Researcher: The target is an MBL fold metallo-hydrolase from Congzhengia, possibly a single domain of it, with this sequence: MILKKINVGVMGVNCYITGDKDEVFVIDPGGSADEICAVLKKHGLKAKYIILTHCHFDHILAANEVKKQTGAQIVVCSKEAENLADSNVNMTSRFTRSPTSLSADRLVSENDTLISGTFVYRVIETPGHTSGGMCLYCENEKLLFSGDTLFCGSVGRSDFPTGDQNTLLHSIQTKLLTLPDDVRVYPGHEDDTTIGFEKANNPYLR

The starting design is a 73-residue minibinder: MFKEVDLEDNGDSVELVLLDEDGKKYPVANVKKDFKNFDEIIEMLKERAQARLKRFKELNSKDWEKKIPQPYI

Computed backbone of the complex, before any changes:
Amino acid sequence: MILKKINVGVMGVNCYITGDKDEVFVIDPGGSADEICAVLKKHGLKAKYIILTHCHFDHILAANEVKKQTGAQIVVCSKEAENLADSNVNMTSRFTRSPTSLSADRLVSENDTLISGTFVYRVIETPGHTSGGMCLYCENEKLLFSGDTLFCGSVGRSDFPTGDQNTLLHSIQTKLLTLPDDVRVYPGHEDDTTIGFEKANNPYLR
Amino acid sequence: MFKEVDLEDNGDSVELVLLDEDGKKYPVANVKKDFKNFDEIIEMLKERAQARLKRFKELNSKDWEKKIPQPYI
């Protein structure tokens, strides 16, 4: 199993490199494209997909450069595609000097699968932090990449464009807390956790 | 154990640090002042770090001690 974390960008985004064998996914390349690509090269890894959990600037800023250096295809939830293309919604106009309209190469939806060797990553649509945010769930390896939906001891904020708190909490409670307790949660920021720990301890979900 | 969150202005950047009980500093973010709405970015990072520290203090659990962020080392 490949699972690497690179902390990138001004907001400290966790960029993940994950997969089976040598063909991997790059999740949320928010910065440091040269470092990301150097890690891929050092370990003989080929990036198949660049997965964007959602559209926000701190998760997307290196996506085009990583695509250029690796040939990987950019993947986002179909319901996030318009948000990704809108520099006001993705907040590149608010926080960077270079407002960006980003387009994906492949759109995915609830229960679509992305394959790396023997590993099957299933799309879970989890709106609320943004209207089209998603998680990736690898059932056999018990990995959940939660983006900015579920954190260790917290949940995503919902006060940016397209956010909605009730939608976010509903997504977490019905789609994530129903996963096995021993599923490891790899969030877009800060520490990893488990579903079981968050069920027991998360003050936003109790 | 970490005690508090502090900011250090280095001229062209601001560094967010955690302080332990002895006053030793552990950098957790370094933000260049060339971002738009830089003060909003700093406030978001500070609020996140303070919320994390508060969660640690509220839980009587060895699991939270393992989850305290290491500085950028």

What is the site like?

Modeller: It has a hydrophobic patch, formed by the target's Val10, Met11, Phe95 and Phe160, with Arg94 beside it. Another target loop presents His189 and the acidic Glu190 and Asp191. The binder meets these mainly with its first helix and the loop before it. All structures and binding outcomes here are computed estimates, not measurements.

Researcher: Does E40K improve, impair or maintain binding?

Modeller: It likely impairs predicted binding severely. Glu40, on the binder's helix, forms a salt bridge with the target's Arg94 and rests against Phe95. Lysine would put like charges together, a plausible reason why no reliable complex emerges.

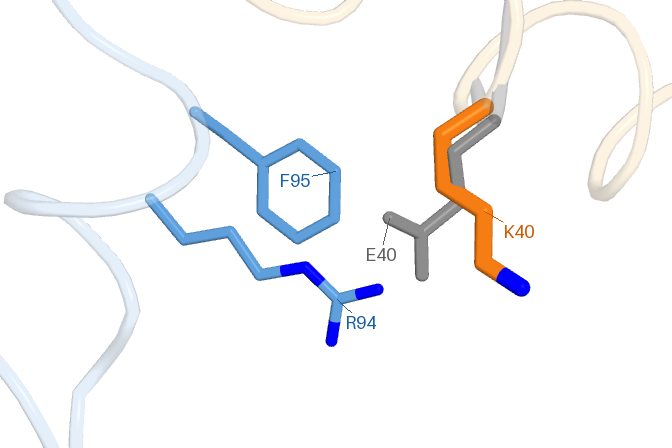
E40K near target Arg94 and Phe95, with the old side chain gray, the new one orange and target residues blue. The close-ups each come from a single predicted structure, whose polar contacts are dashed; the text goes by what most predictions agree on, which may be fewer bonds.

Researcher: Do F35I and M44E together help or hurt?

Modeller: They are predicted to hurt badly. The binder's loop residue Phe35 touches target Val10, while its helical Met44 lies against target Met11, Phe95 and Phe160. The variant has no dependable placement. Burying a carboxylate in that patch could be costly, but neither swap is isolated.

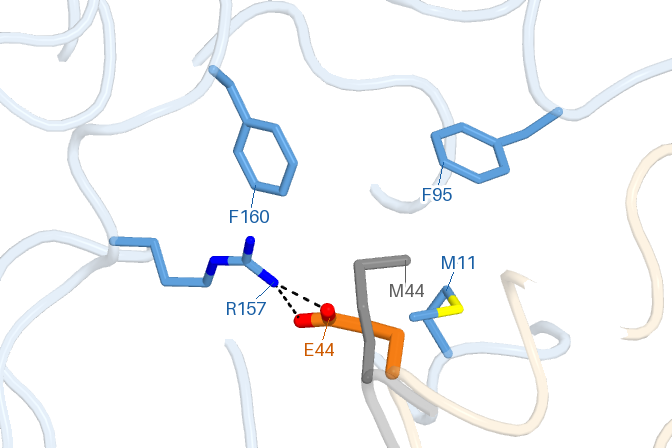
M44E with target Met11, Phe95, Arg157 and Phe160.

Researcher: What is the expected outcome of K36E with I41V?

Modeller: Greatly diminished binding is expected. Lys36, in the binder's loop, hydrogen-bonds to the target backbone at Ser93 and Phe95 and lies along Phe95, Thr96 and Arg97. Binder Ile41, on the helix, covers target Val10 and Phe95. Charge reversal, reduced packing or both may be responsible, but the new complex is too uncertain to say.

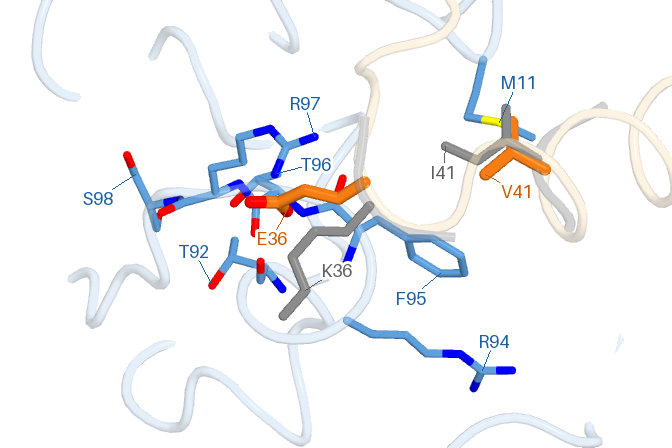
K36E and I41V laid onto the earlier pose, with target residues including Met11, Arg94, Phe95, Thr96 and Arg97.

Researcher: Estimate whether W64H improves, impairs or maintains binding.

Modeller: It likely maintains predicted binding, and the starting design remains the current lead. Trp64, in a binder loop, leans on target Cys152 and Phe197, whereas histidine makes no consistent contact. That packing therefore seems dispensable.

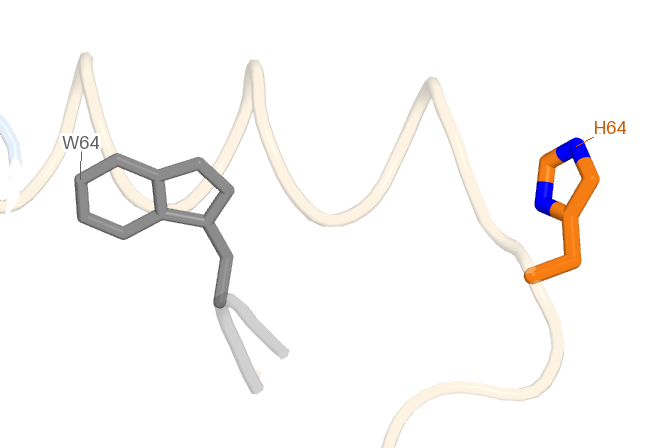
W64H with the old binder laid onto the new pose and no target residue near enough to draw.

Researcher: Does M44L help or hurt?

Modeller: Neither, by prediction, so it is not kept. Leucine still touches target Met11 and Phe160 but loses Phe95. Elsewhere, binder Lys36 gains contact with target Arg94, and binder Glu47 forms a salt bridge with target Arg157. A similarly sized hydrophobic side chain seems acceptable.

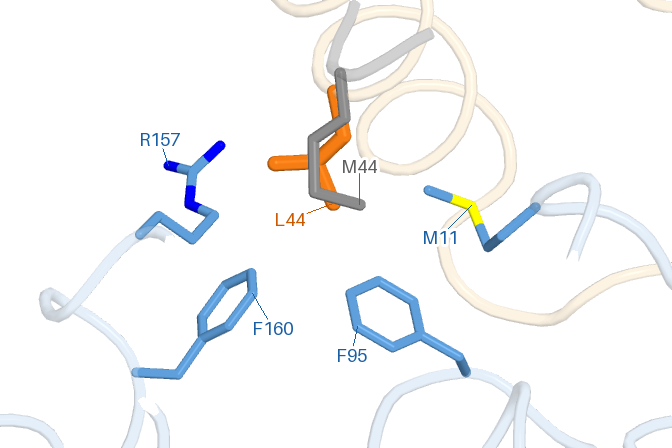
M44L with target Met11, Phe95, Arg157 and Phe160.

Researcher: What is expected from R52I?

Modeller: Probably diminished binding, as modelled. Arg52, on the binder's helix, lies against target Glu190 and pairs with Asp191. Isoleucine keeps the Glu190 contact but cannot form the salt bridge, which suggests that the charge matters.

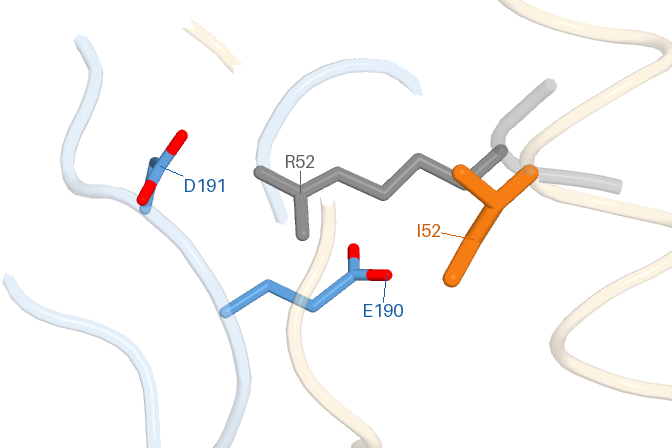
R52I with target Glu190 and Asp191.

Researcher: Would R48L with K67V improve, impair or maintain binding?

Modeller: The pair likely impairs predicted binding. The binder's helical Arg48 hydrogen-bonds to the target's His189 and Met11 backbone and touches Glu190; leucine only grazes Met11 and Glu190. In a binder loop, valine loses Lys67's hydrogen bond to the target's Asp192 backbone and its contact with Phe197. Losses at either position could explain the drop.

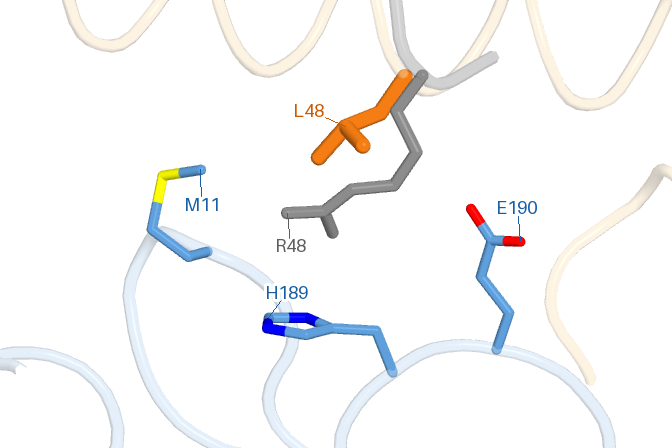
R48L with target Met11, His189 and Glu190.

Researcher: Does R52F help or hurt?

Modeller: It is predicted to hurt greatly, leaving no trustworthy bound arrangement. Like isoleucine, phenylalanine cannot pair with target Asp191. Its rigid ring may also fit poorly beside the acidic loop, which could explain the larger penalty.

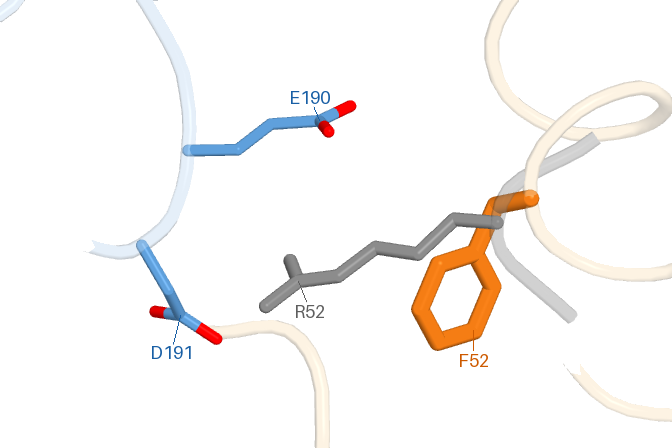
R52F with target Glu190 and Asp191.

Researcher: What is the expected outcome of E40D?

Modeller: Predicted binding is probably unchanged, so Glu40 stays. The shorter aspartate loses contact with target Phe95 but keeps the salt bridge to Arg94. Taken with E40K, this suggests that negative charge matters more here than length.

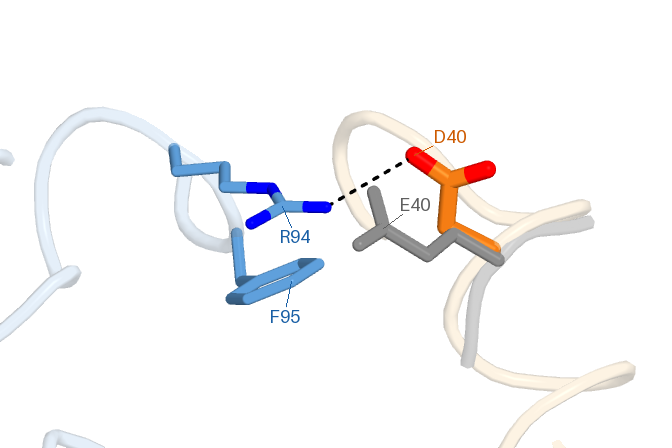
E40D with target Arg94 and Phe95.

Researcher: Estimate whether A29R improves, impairs or maintains binding.

Modeller: It likely improves predicted binding, and this design becomes the current lead. Ala29, on the binder's third strand, has no consistent target contact. Arginine reaches far enough to hydrogen-bond to the target's Asn7 and Gly9 backbone, apparently extending the interface.

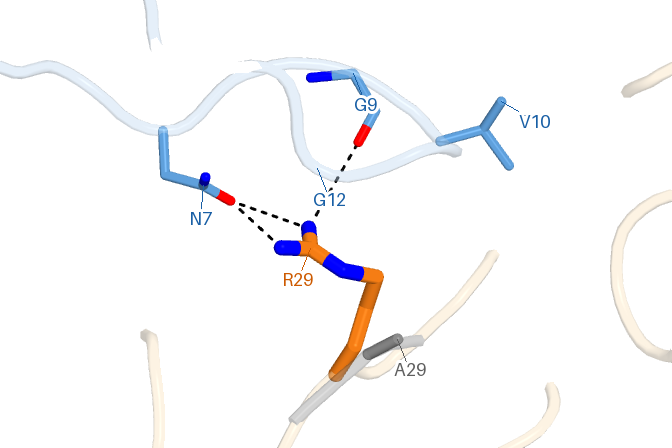
A29R with target Asn7, Gly9, Val10 and Gly12.

Researcher: On that lead, do F35Q and W64N help or hurt?

Modeller: They help in the prediction, and both join A29R in the current lead. Binder Gln35 keeps the contact with target Val10 and adds a hydrogen bond to the Phe95 backbone. Binder Ile41 gains contact with target Met11, while binder Lys36 loses its backbone bond to Phe95. Trp64 already lacks a stable target contact after A29R, and asparagine makes none either. The contacts point toward Gln35, but neither swap can be credited alone.

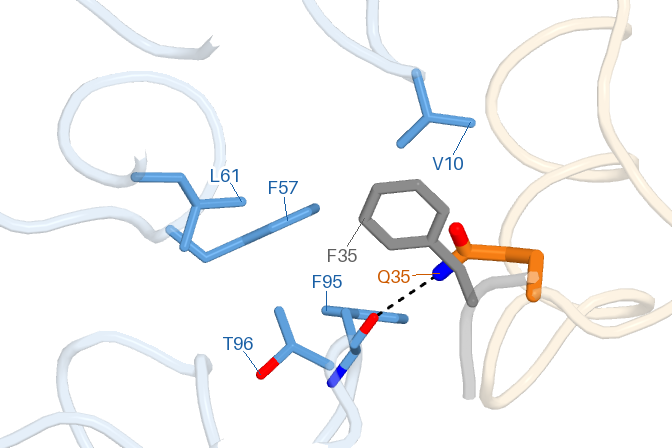
F35Q with target Val10, Phe57, Leu61, Phe95 and Thr96.

Researcher: What is expected from R55Q?

Modeller: Probably unchanged binding, as computed, so the lead stands. On the binder's helix, glutamine keeps Arg55's packing and backbone hydrogen bond with target Gly153 but loses Ser154 and the Glu190 salt bridge. Binder Arg48 also stops packing against target His189. Two gains may compensate: binder Arg52 bonds to the target's Cys152 backbone, and binder Tyr72 touches Glu190.

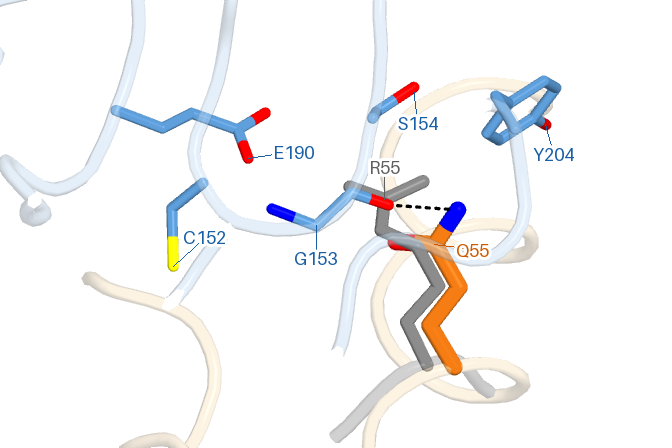
R55Q with target Cys152, Gly153, Ser154, Glu190 and Tyr204.

Researcher: Does M44F help or hurt?

Modeller: It hurts predicted binding. In the current lead, Met44 touches target Met11 and Phe95; phenylalanine keeps both and adds Arg157 and Phe160. The contacts alone do not explain the decline. Since leucine is tolerated in the starting design, the ring may be too bulky or rigid.

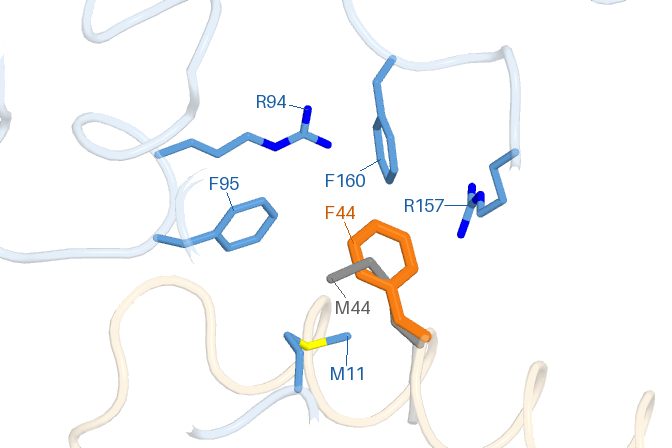
M44F with target Met11, Arg94, Phe95, Arg157 and Phe160.

Researcher: What is the expected outcome of N37L with R48L?

Modeller: Sharply diminished binding is expected, with no convincing complex. The binder's loop residue Asn37 hydrogen-bonds to the target's Arg94 backbone and touches Phe95. Binder Arg48 now has a salt bridge to target Glu190 besides its hydrogen bonds. Leucine side chains can supply none of these polar links, though each swap's share is unknown.

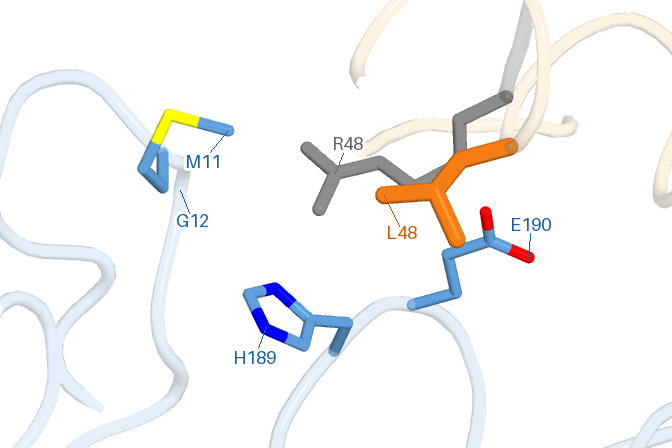
R48L with target Met11, Gly12, His189 and Glu190.

Researcher: Does R48I with P69R improve, impair or maintain binding?

Modeller: It likely impairs modelled binding. Isoleucine gives up Arg48's polar bonds and merely brushes target Met11 and Glu190. Pro69, in a binder loop, skims target Asp191, and arginine there finds no lasting partner. Binder Tyr72 gains contact with Glu190. Every design lacking Arg48 fares worse, which suggests it matters, although each carries a second swap.

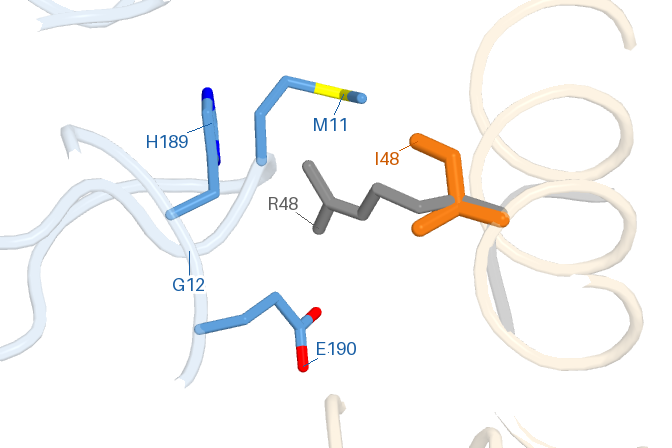
R48I with target Met11, Gly12, His189 and Glu190.

Researcher: Do Q35I and N37W help or hurt?

Modeller: They are predicted to hurt severely. Binder Ile35 loses the hydrogen bond to the target's Phe95 backbone and scarcely reaches Val10 and Arg97. Binder Trp37 keeps the bond to the target's Arg94 backbone and lies against Arg94 and Phe95. However, binder Lys36 stops packing against those two, and binder Ile41 loses target Met11. The loop may be seated less well, through either swap or both.

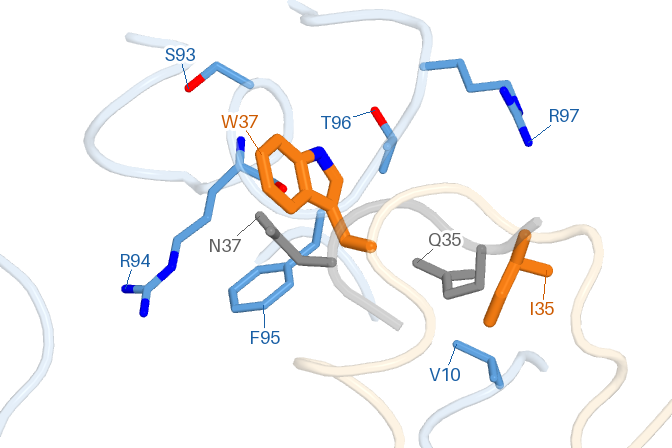
N37W and Q35I with target Val10, Ser93, Arg94, Phe95, Thr96 and Arg97.

Researcher: Which design is best overall?

Modeller: The one carrying A29R, F35Q and W64N. Its predicted binding is far better than the starting design's, and its interface is modelled with confidence. Its sequence is: MFKEVDLEDNGDSVELVLLDEDGKKYPVRNVKKDQKNFDEIIEMLKERAQARLKRFKELNSKDNEKKIPQPYI

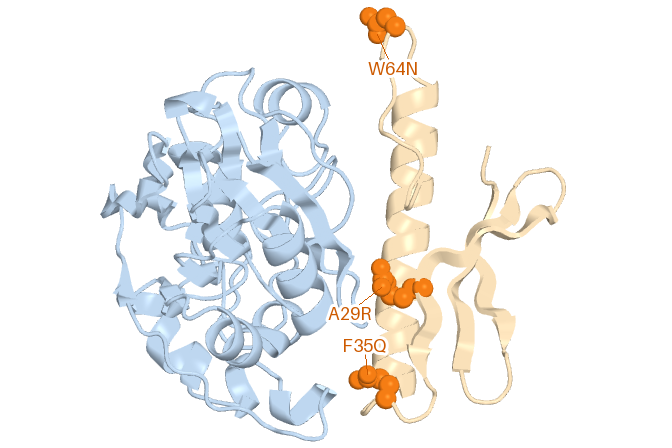
The whole final complex, with the target pale blue, the binder pale orange and side chains that differ from the start as orange spheres.

Researcher: What does this target want from a binder?

Modeller: The predictions favor a hydrophobic centre with polar anchors around it. Binder Val31, Ile41, Met44 and Leu45 cover the target's Val10, Met11 and Phe95. Position 44 suits methionine or leucine better than phenylalanine, and a charge there is suspect.

Near target Arg94, they favor an acidic residue at binder position 40 and a loop whose Gln35, Lys36 and Asn37 hydrogen-bond to the target backbone, though the loop evidence comes from paired swaps. Arginine at binder position 29 adds bonds to target Asn7 and Gly9.

Facing the target's His189, Glu190 and Asp191, they favor arginines at binder positions 48 and 52, while positions 55 and 64 appear more forgiving. The changes to avoid, on these predictions, are a positive charge at 40, a bulky ring at 44, and hydrophobic replacements at 52 and probably at 37 and 48.